Mutating a minibinder against a fungal ABM domain-containing protein

The target is an ABM domain-containing protein from Dikarya.

Target sequence: MSEGQPDTPSQTRSTPYSFFKDTHSVDPDSGFVTAIPTLPETDDFCVYGTIHAHPQHADALEAVYAETTRLAQSEPGTVYYCICRDGDDPTMFHMFERYKGKQGFDAHNAQPVIQKLVNESGYLKGVKAKFAIPGLRSAKDQGDQEAR

Starting binder sequence: MTDEERRDLIDMLNEALSKMIDLLENSGSKVMAKMIVKIQLREAKEVLADLKEQAKPEDAADLAEAERKLAEVERRLAE

Computed backbone of the complex, before any changes:
């Protein structure tokens, strides 16, 4: 009788595939991107979420995001771009981004550094994202409309 | 991995692959949809490989379906 060694109390850590299960769970609040809504052509929208790196590649991913952060400062269609590494889990990154319409968003993501990251590097295990598509215009646009 | 854990993972893999097909077919941004699917497909391939190594005879139909869906995802990415 060798059965009976269940997981010990110290195994509250994630199991193999835990991120895959979390990413693809049926929980409506899971953050899994199963649909990308119709994006405004010109009005701003925001994207926020998480990016999961393979542990052996997380430092390299941080370096890529340092470069994309520098590039974002000169991207005309990118209003705000913030990617941070999680304070506790070194394999997790958080993103909060704002774009001037679909064209700005697609232009940002079509950049060679981003495409190389996704297509060639193998650094990424998963992405969870949510889109916030406000009906409200930015403070800049509101000022223009006010006819001041 | 227990039998229950293996079967649950097979079900989640098949659902994930179906969702990838749906995302490629219906999205507000083809650029972003392809990026998300490429990232998620890499992990799905790893999961499928592990499941095939641990497969039992009763898994055959579900794993064949997963392989069919994976091929469909790759076909749509090439479009």
């Amino acid at each position: 009788m060798s059965e009976g060694q269940p997981d010990t109390p110290s195994q509250t850590r994630s199991t193999p595939y835990s991120f895959f299960k979390d990413t693809h769970s049926v929980d409506p609040d899971s953050g899994f991107v199963t649909a990308i809504p119709t994006l405004p052509e010109t009005d701003d929208f925001c994207v926020y979420g998480t990016i999961h790196a393979h542990p052996q590649h997380a430092d390299a991913l941080e370096a890529v995001y340092a470069e994309t952060t520098r590039l974002a400062q000169s991207e005309p269609g990118t209003v705000y771009y913030c990617i941070c590494r999680d304070g506790d889990d070194p394999t997790m990154f958080h993103m909060f981004e704002r774009y001037k319409g679909k064209q700005g968003f697609d232009a940002h993501n079509a950049q060679p550094v981003i495409q190389k990251l996704v297509n060639e590097s193998g650094y990424l295990k998963g992405v969870k994202a949510k889109f916030a598509i406000p009906g409200l215009r930015s403070a800049k646009d509101q000022g223009d409309q006010e006819a001041r | 991995m227990t039998d229950e854990e293996r079967r649950d993972l097979i079900d989640m893999l098949n659902e994930a692959l179906s969702k990838m097909i749906d995302l490629l077919e219906n999205s507000g941004s083809k650029v972003m949809a392809k990026m998300i699917v490429k990232i998620q497909l890499r992990e799905a391939k790893e999961v499928l490989a592990d499941l095939k190594e641990q497969a039992k005879p009763e898994d055959a139909a579900d794993l064949a379906e997963a392989e069919r869906k994976l091929a469909e995802v790759e076909r749509r990415l090439a479009e």

All structures and binding effects described here are computed predictions, not measurements.

Candidate 1. The starting binder, the initial reference, receives glutamate in place of Leu23, a first-helix residue resting against target Ala35 and Ile36. Predicted affinity annotation: a large decline from the reference. No reliable pose emerges, plausibly because a charged group suits this nonpolar stretch of loop poorly.

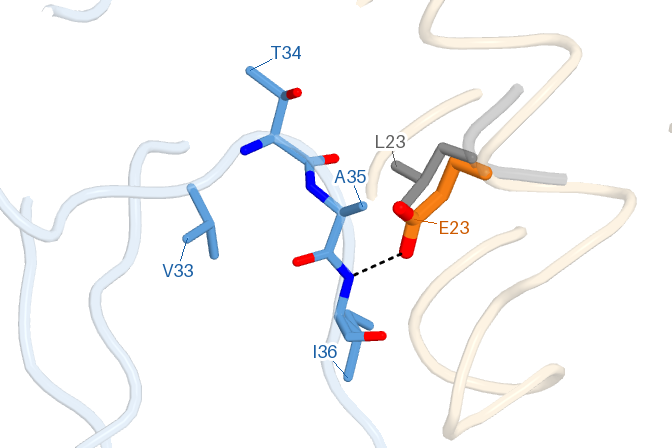
Glutamate in place of Leu23 near target Ala35 and Ile36, with the old side chain gray, the new one orange and target residues blue. In every panel, a dashed line is a polar contact in that particular model; the discussion ignores those that don't recur across predictions.

Candidate 2. The second helix takes alanine in place of Gln40, which touches target Phe32, and tyrosine in place of Glu43, which touches target Phe20. Versus the reference, this variant is probably the stronger binder, and it becomes the reference. Ala40 still meets target Phe32. Tyr43 lies against target Phe32, His54, Leu124 and Lys125, hydrogen-bonding to His54 and the Leu124 backbone. A ring with a polar tip seems suited to this mixed surface, though neither mutation is tested alone.

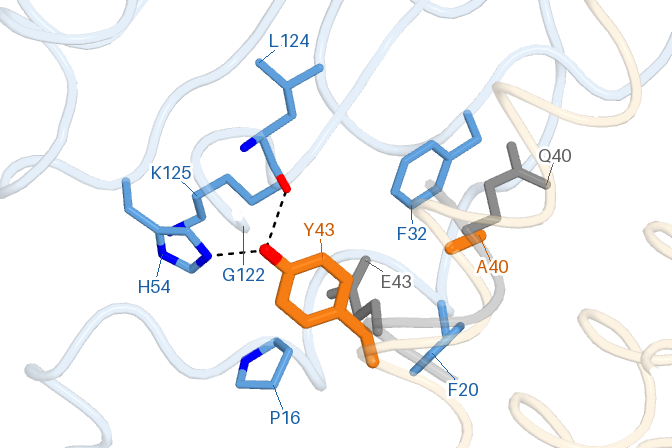
Alanine in place of Gln40 and tyrosine in place of Glu43, with target Phe20, Phe32, His54, Leu124 and Lys125.

Candidate 3. Phenylalanine goes in place of Ser27, which grazes target Ile36 from the loop between the binder's first two helices. Per the model, this probably lowers affinity greatly. The complex cannot be placed with confidence; the turn may lack room for a ring.

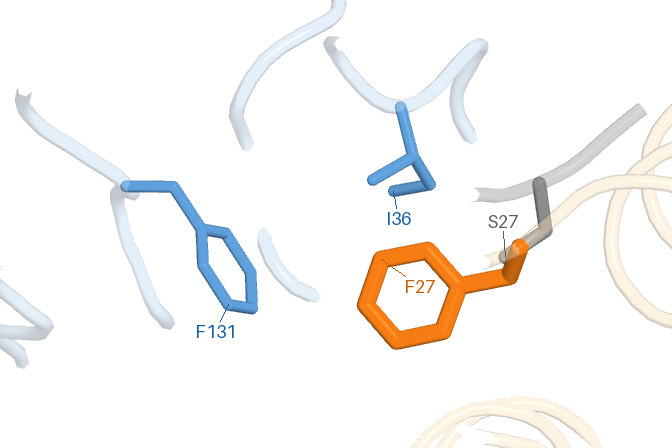
Phenylalanine in place of Ser27, with target Ile36 and Phe131.

Candidate 4. The second helix takes arginine in place of Ile36, which contacts target Phe32, Val33 and Val127, and tyrosine in place of Val47, which contacts target Tyr17 and Phe20. Predicted affinity annotation: a steep decline, with no dependable pose. Burying arginine's charge among hydrophobic residues is a likely cost, but the larger residue at 47 may contribute.

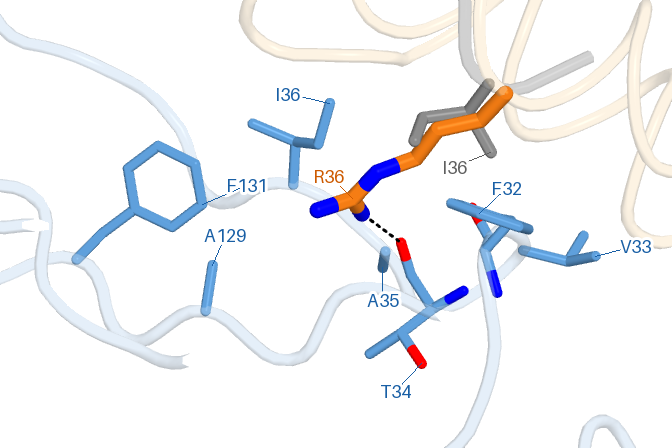
Arginine in place of binder Ile36, with target Phe32, Val33, Ala129 and Phe131.

Candidate 5. Serine goes in place of Ile39, which sits on the second helix against target Phe32, Val118 and Leu124. Versus the reference, the variant is probably a much weaker binder. Its pose is uncertain, and a small polar side chain presumably leaves this hydrophobic pocket unfilled.

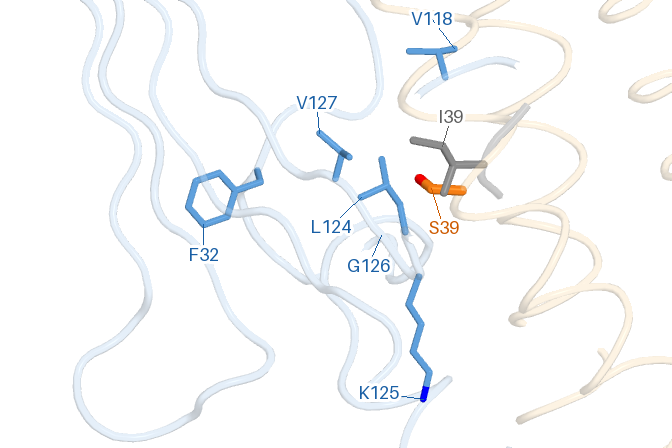
Serine in place of Ile39, with target Phe32, Val118 and Leu124.

Candidate 6. Tryptophan goes in place of the same Ile39, and serine in place of Lys19, a first-helix neighbor of target Thr34. Per the model, the pair probably lowers affinity sharply. No trustworthy pose results. Tryptophan may overfill the pocket that serine underfills, although losing Lys19 could also matter.

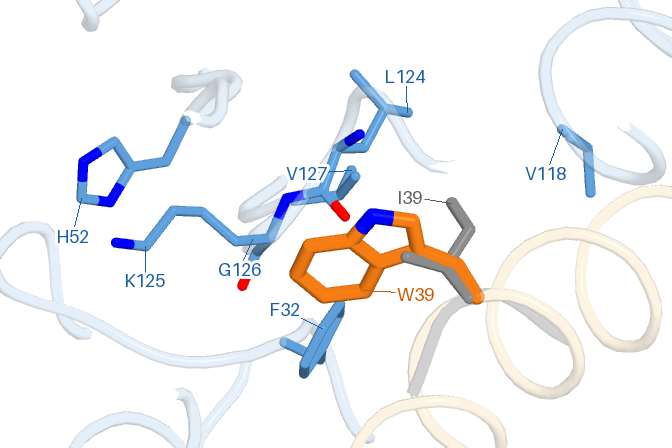
Tryptophan in place of Ile39, laid onto the reference pose, with target Phe32, Val118 and Leu124.

Candidate 7. Phenylalanine goes in place of Met32, which meets target Ile36, Phe105 and Phe131 from early in the second helix. Predicted affinity annotation: an improvement, making this the new reference. Binder Phe32 keeps all three partners and adds target Ala129. A rigid ring probably fills this aromatic pocket more completely than flexible methionine.

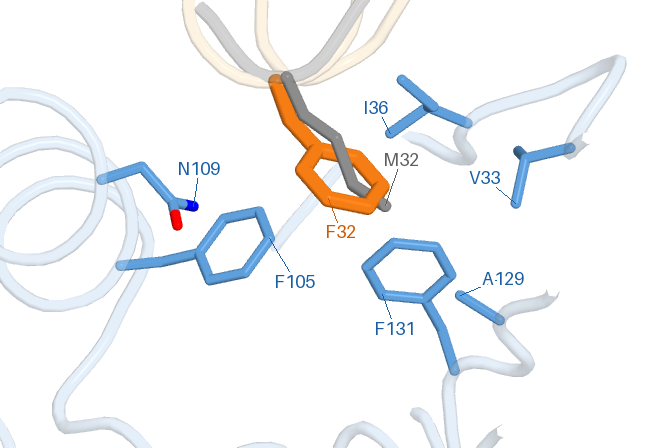
Phenylalanine in place of Met32, with target Ile36, Phe105, Ala129 and Phe131.

Candidate 8. Aspartate goes in place of Glu5, which has no persistent target contact, and arginine in place of loop residue Ser29, which touches target Phe105 and hydrogen-bonds to Asp106. Versus the reference, this is probably a far weaker binder. The model finds no convincing pose. Ser29 is the likelier source, since arginine may be too long for that close hydrogen bond despite its complementary charge.

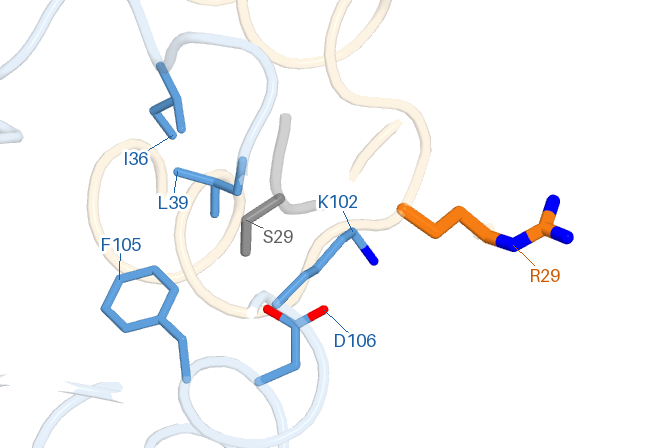
Arginine in place of Ser29, laid onto the reference pose, with target Lys102, Phe105 and Asp106.

Candidate 9. Asparagine goes in place of Asp22, a first-helix residue without lasting target contact, and alanine in place of Val47, now against target Pro16 and Phe20. Per the model, the pair probably boosts affinity, and both mutations enter the reference. Asn22 makes no steady contact either, Ala47 meets target Tyr17, and binder Ala16 gains target Phe19. A smaller residue at 47 may let the helices settle closer, but the two effects are not separated.

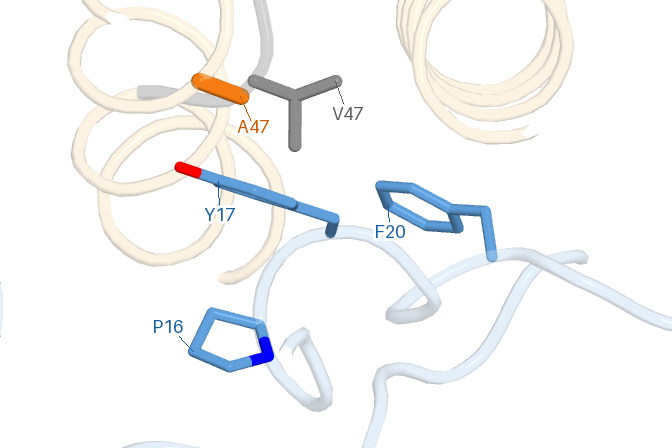
Alanine in place of Val47, with target Pro16, Tyr17 and Phe20.

Candidate 10. Isoleucine goes in place of Ser29, the partner of target Phe105 and Asp106, and valine in place of Ala40, which nestles among target Phe19, Phe20 and Phe32. Predicted affinity annotation: a large decline, without a credible pose. Isoleucine cannot supply serine's side-chain hydrogen bond, and valine may crowd the three rings; either could be responsible.

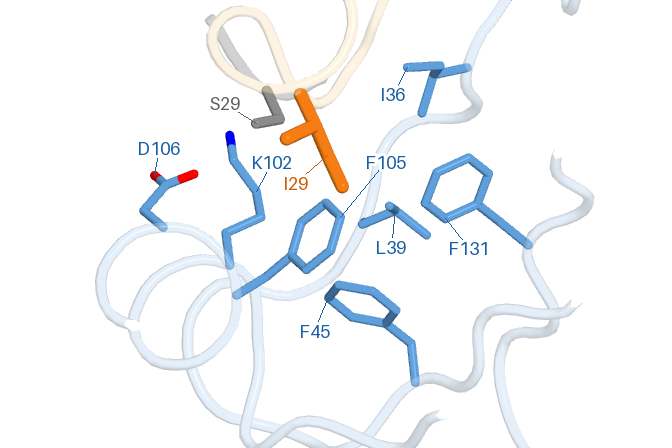
Isoleucine in place of Ser29, with target Ile36, Phe105 and Asp106.

Candidate 11. The first helix takes leucine in place of Glu15, which only brushes target His24, and phenylalanine in place of Ala16, which contacts target Phe19 and Phe20. Versus the reference, the variant probably binds much more weakly. The pose is unresolved. A ring at 16 may collide with the target's own rings, though the leucine cannot be excluded as a cause.

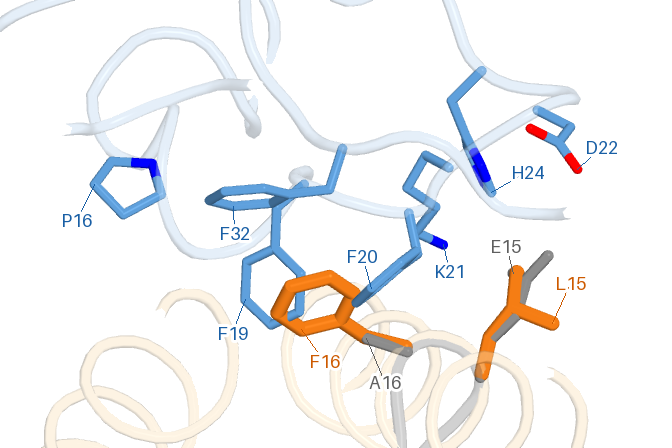
Leucine in place of Glu15 and phenylalanine in place of Ala16, laid onto the reference pose, with target Phe19, Phe20 and His24.

Candidate 12. Proline goes in place of Met35, which lies along target Asn109, Ile114 and Val118. Per the model, this probably lowers affinity severely. No secure pose remains. Proline likely distorts the second helix while also removing a long hydrophobic contact.

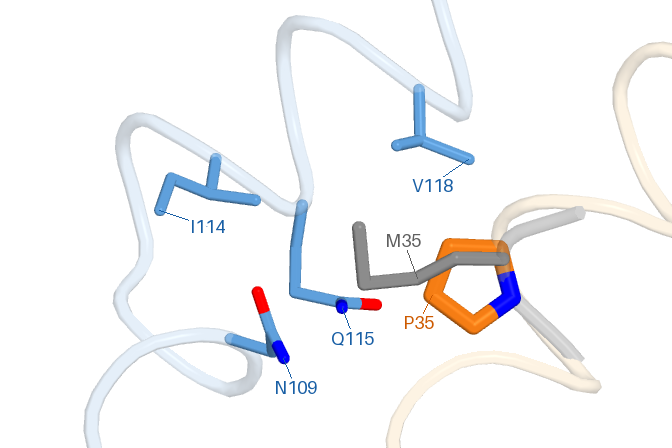
Proline in place of Met35, laid onto the reference pose, with target Asn109, Ile114 and Val118.

Candidate 13. Phenylalanine goes in place of Leu23, still beside target Ala35 and Ile36. Predicted affinity annotation: a decline from the reference. The ring keeps both partners and adds target Val33 and Thr34, but binder Ala16 loses target Phe19 and binder Ser27 loses target Ile36. The extra bulk may shift the binder, suggesting that this site needs leucine's size as well as its nonpolar character.

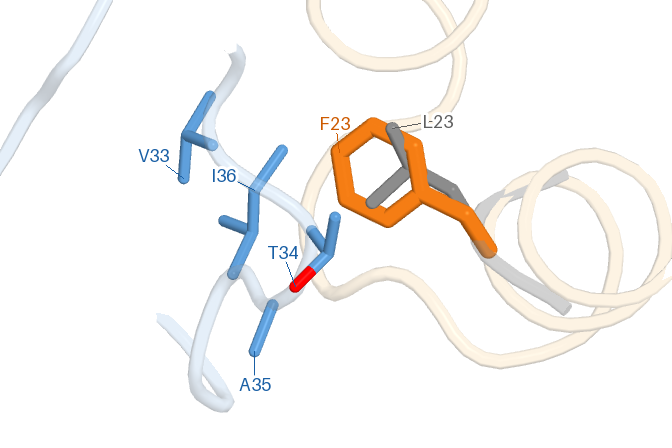
Phenylalanine in place of Leu23, with target Val33, Thr34, Ala35 and Ile36.

Candidate 14. Valine goes in place of binder Phe32, which contacts target Ile36, Phe105, Ala129 and Phe131. Versus the reference, this is probably the weaker binder. Val32 retains target Ile36 and Phe105 and picks up Asn109, but appears too short to reach the strand residues Ala129 and Phe131. New contacts elsewhere evidently do not compensate.

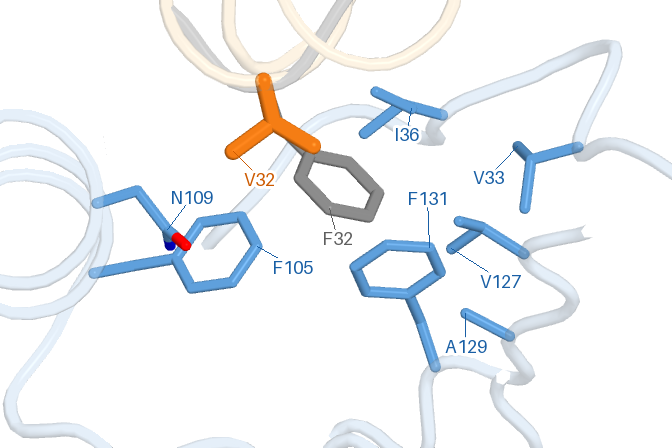
Valine in place of binder Phe32, with target Ile36, Phe105, Asn109, Ala129 and Phe131.

Candidate 15. The second helix takes threonine in place of Val31, which touches target Asp106 and Asn109, and glutamine in place of Met35, which touches target Asn109, Ile114 and Val118. Per the model, the pair probably lowers affinity. Thr31 keeps only Asp106, while Gln35 hydrogen-bonds to the Asn109 backbone but loses Ile114. The added bond seems not to repay the lost nonpolar contact, though each mutation's share is unknown.

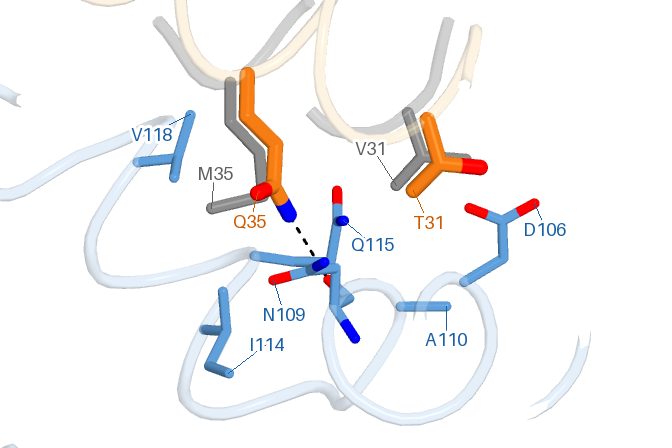
Threonine in place of Val31 and glutamine in place of Met35, with target Asp106, Asn109, Ile114 and Val118.

Candidate 16. Leucine goes in place of Asp8, a first-helix residue with no stable target contact, and also in place of binder Phe32, which spans target Ile36, Phe105, Ala129 and Phe131. Predicted affinity annotation: a decline from the reference. Leu8 gains no steady partner, and Leu32 misses Ala129, as methionine and valine do. Incomplete filling of the pocket is the likelier cause, although Leu8 is not tested separately.

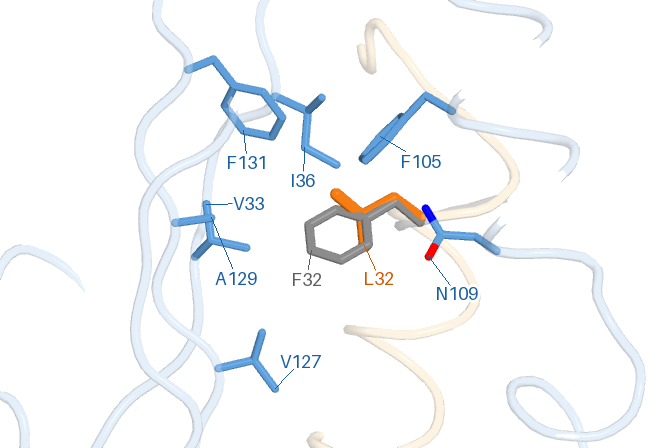
Leucine in place of binder Phe32, with target Ile36, Phe105, Ala129 and Phe131.

The best design overall is candidate 9, which carries Asn22, Phe32, Ala40, Tyr43 and Ala47. It has a confidently modelled interface and is predicted to bind far better than the starting binder.

Final binder sequence: MTDEERRDLIDMLNEALSKMINLLENSGSKVFAKMIVKIALRYAKEALADLKEQAKPEDAADLAEAERKLAEVERRLAE

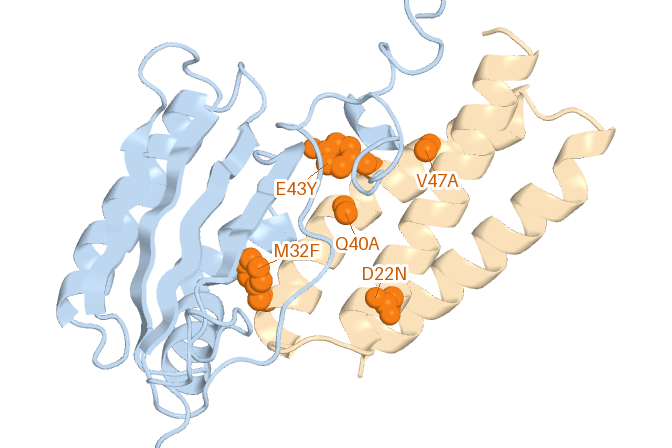
The final complex, with the target pale blue, the binder pale orange and side chains that differ from the start as orange spheres.

For this target, the predictions favor a closely fitted hydrophobic face. Binder position 32 does best with phenylalanine, reaching target Phe105, Ala129 and Phe131. Medium-sized nonpolar residues suit the surrounding binder positions: Leu23 against the target loop at Ala35 and Ile36, Val31 and Met35 along Asn109, and Ile36 and Ile39 around target Phe32.

On evidence from paired mutations, the predictions also favor alanine at binder positions 16, 40 and 47, facing target Tyr17, Phe19 and Phe20, and tyrosine at 43, bonding to target His54 and the Leu124 backbone. The binder loop fares best with its small residues intact: Ser27, Gly28 with its backbone hydrogen bond to target Ile36, and Ser29 bonded to target Asp106.

The models disfavor charged or polar residues on the hydrophobic patches, bulk in the loop or at the alanine sites, and proline within the second helix. As phenylalanine at 23 shows, a side chain that touches more of the target can still lower predicted affinity.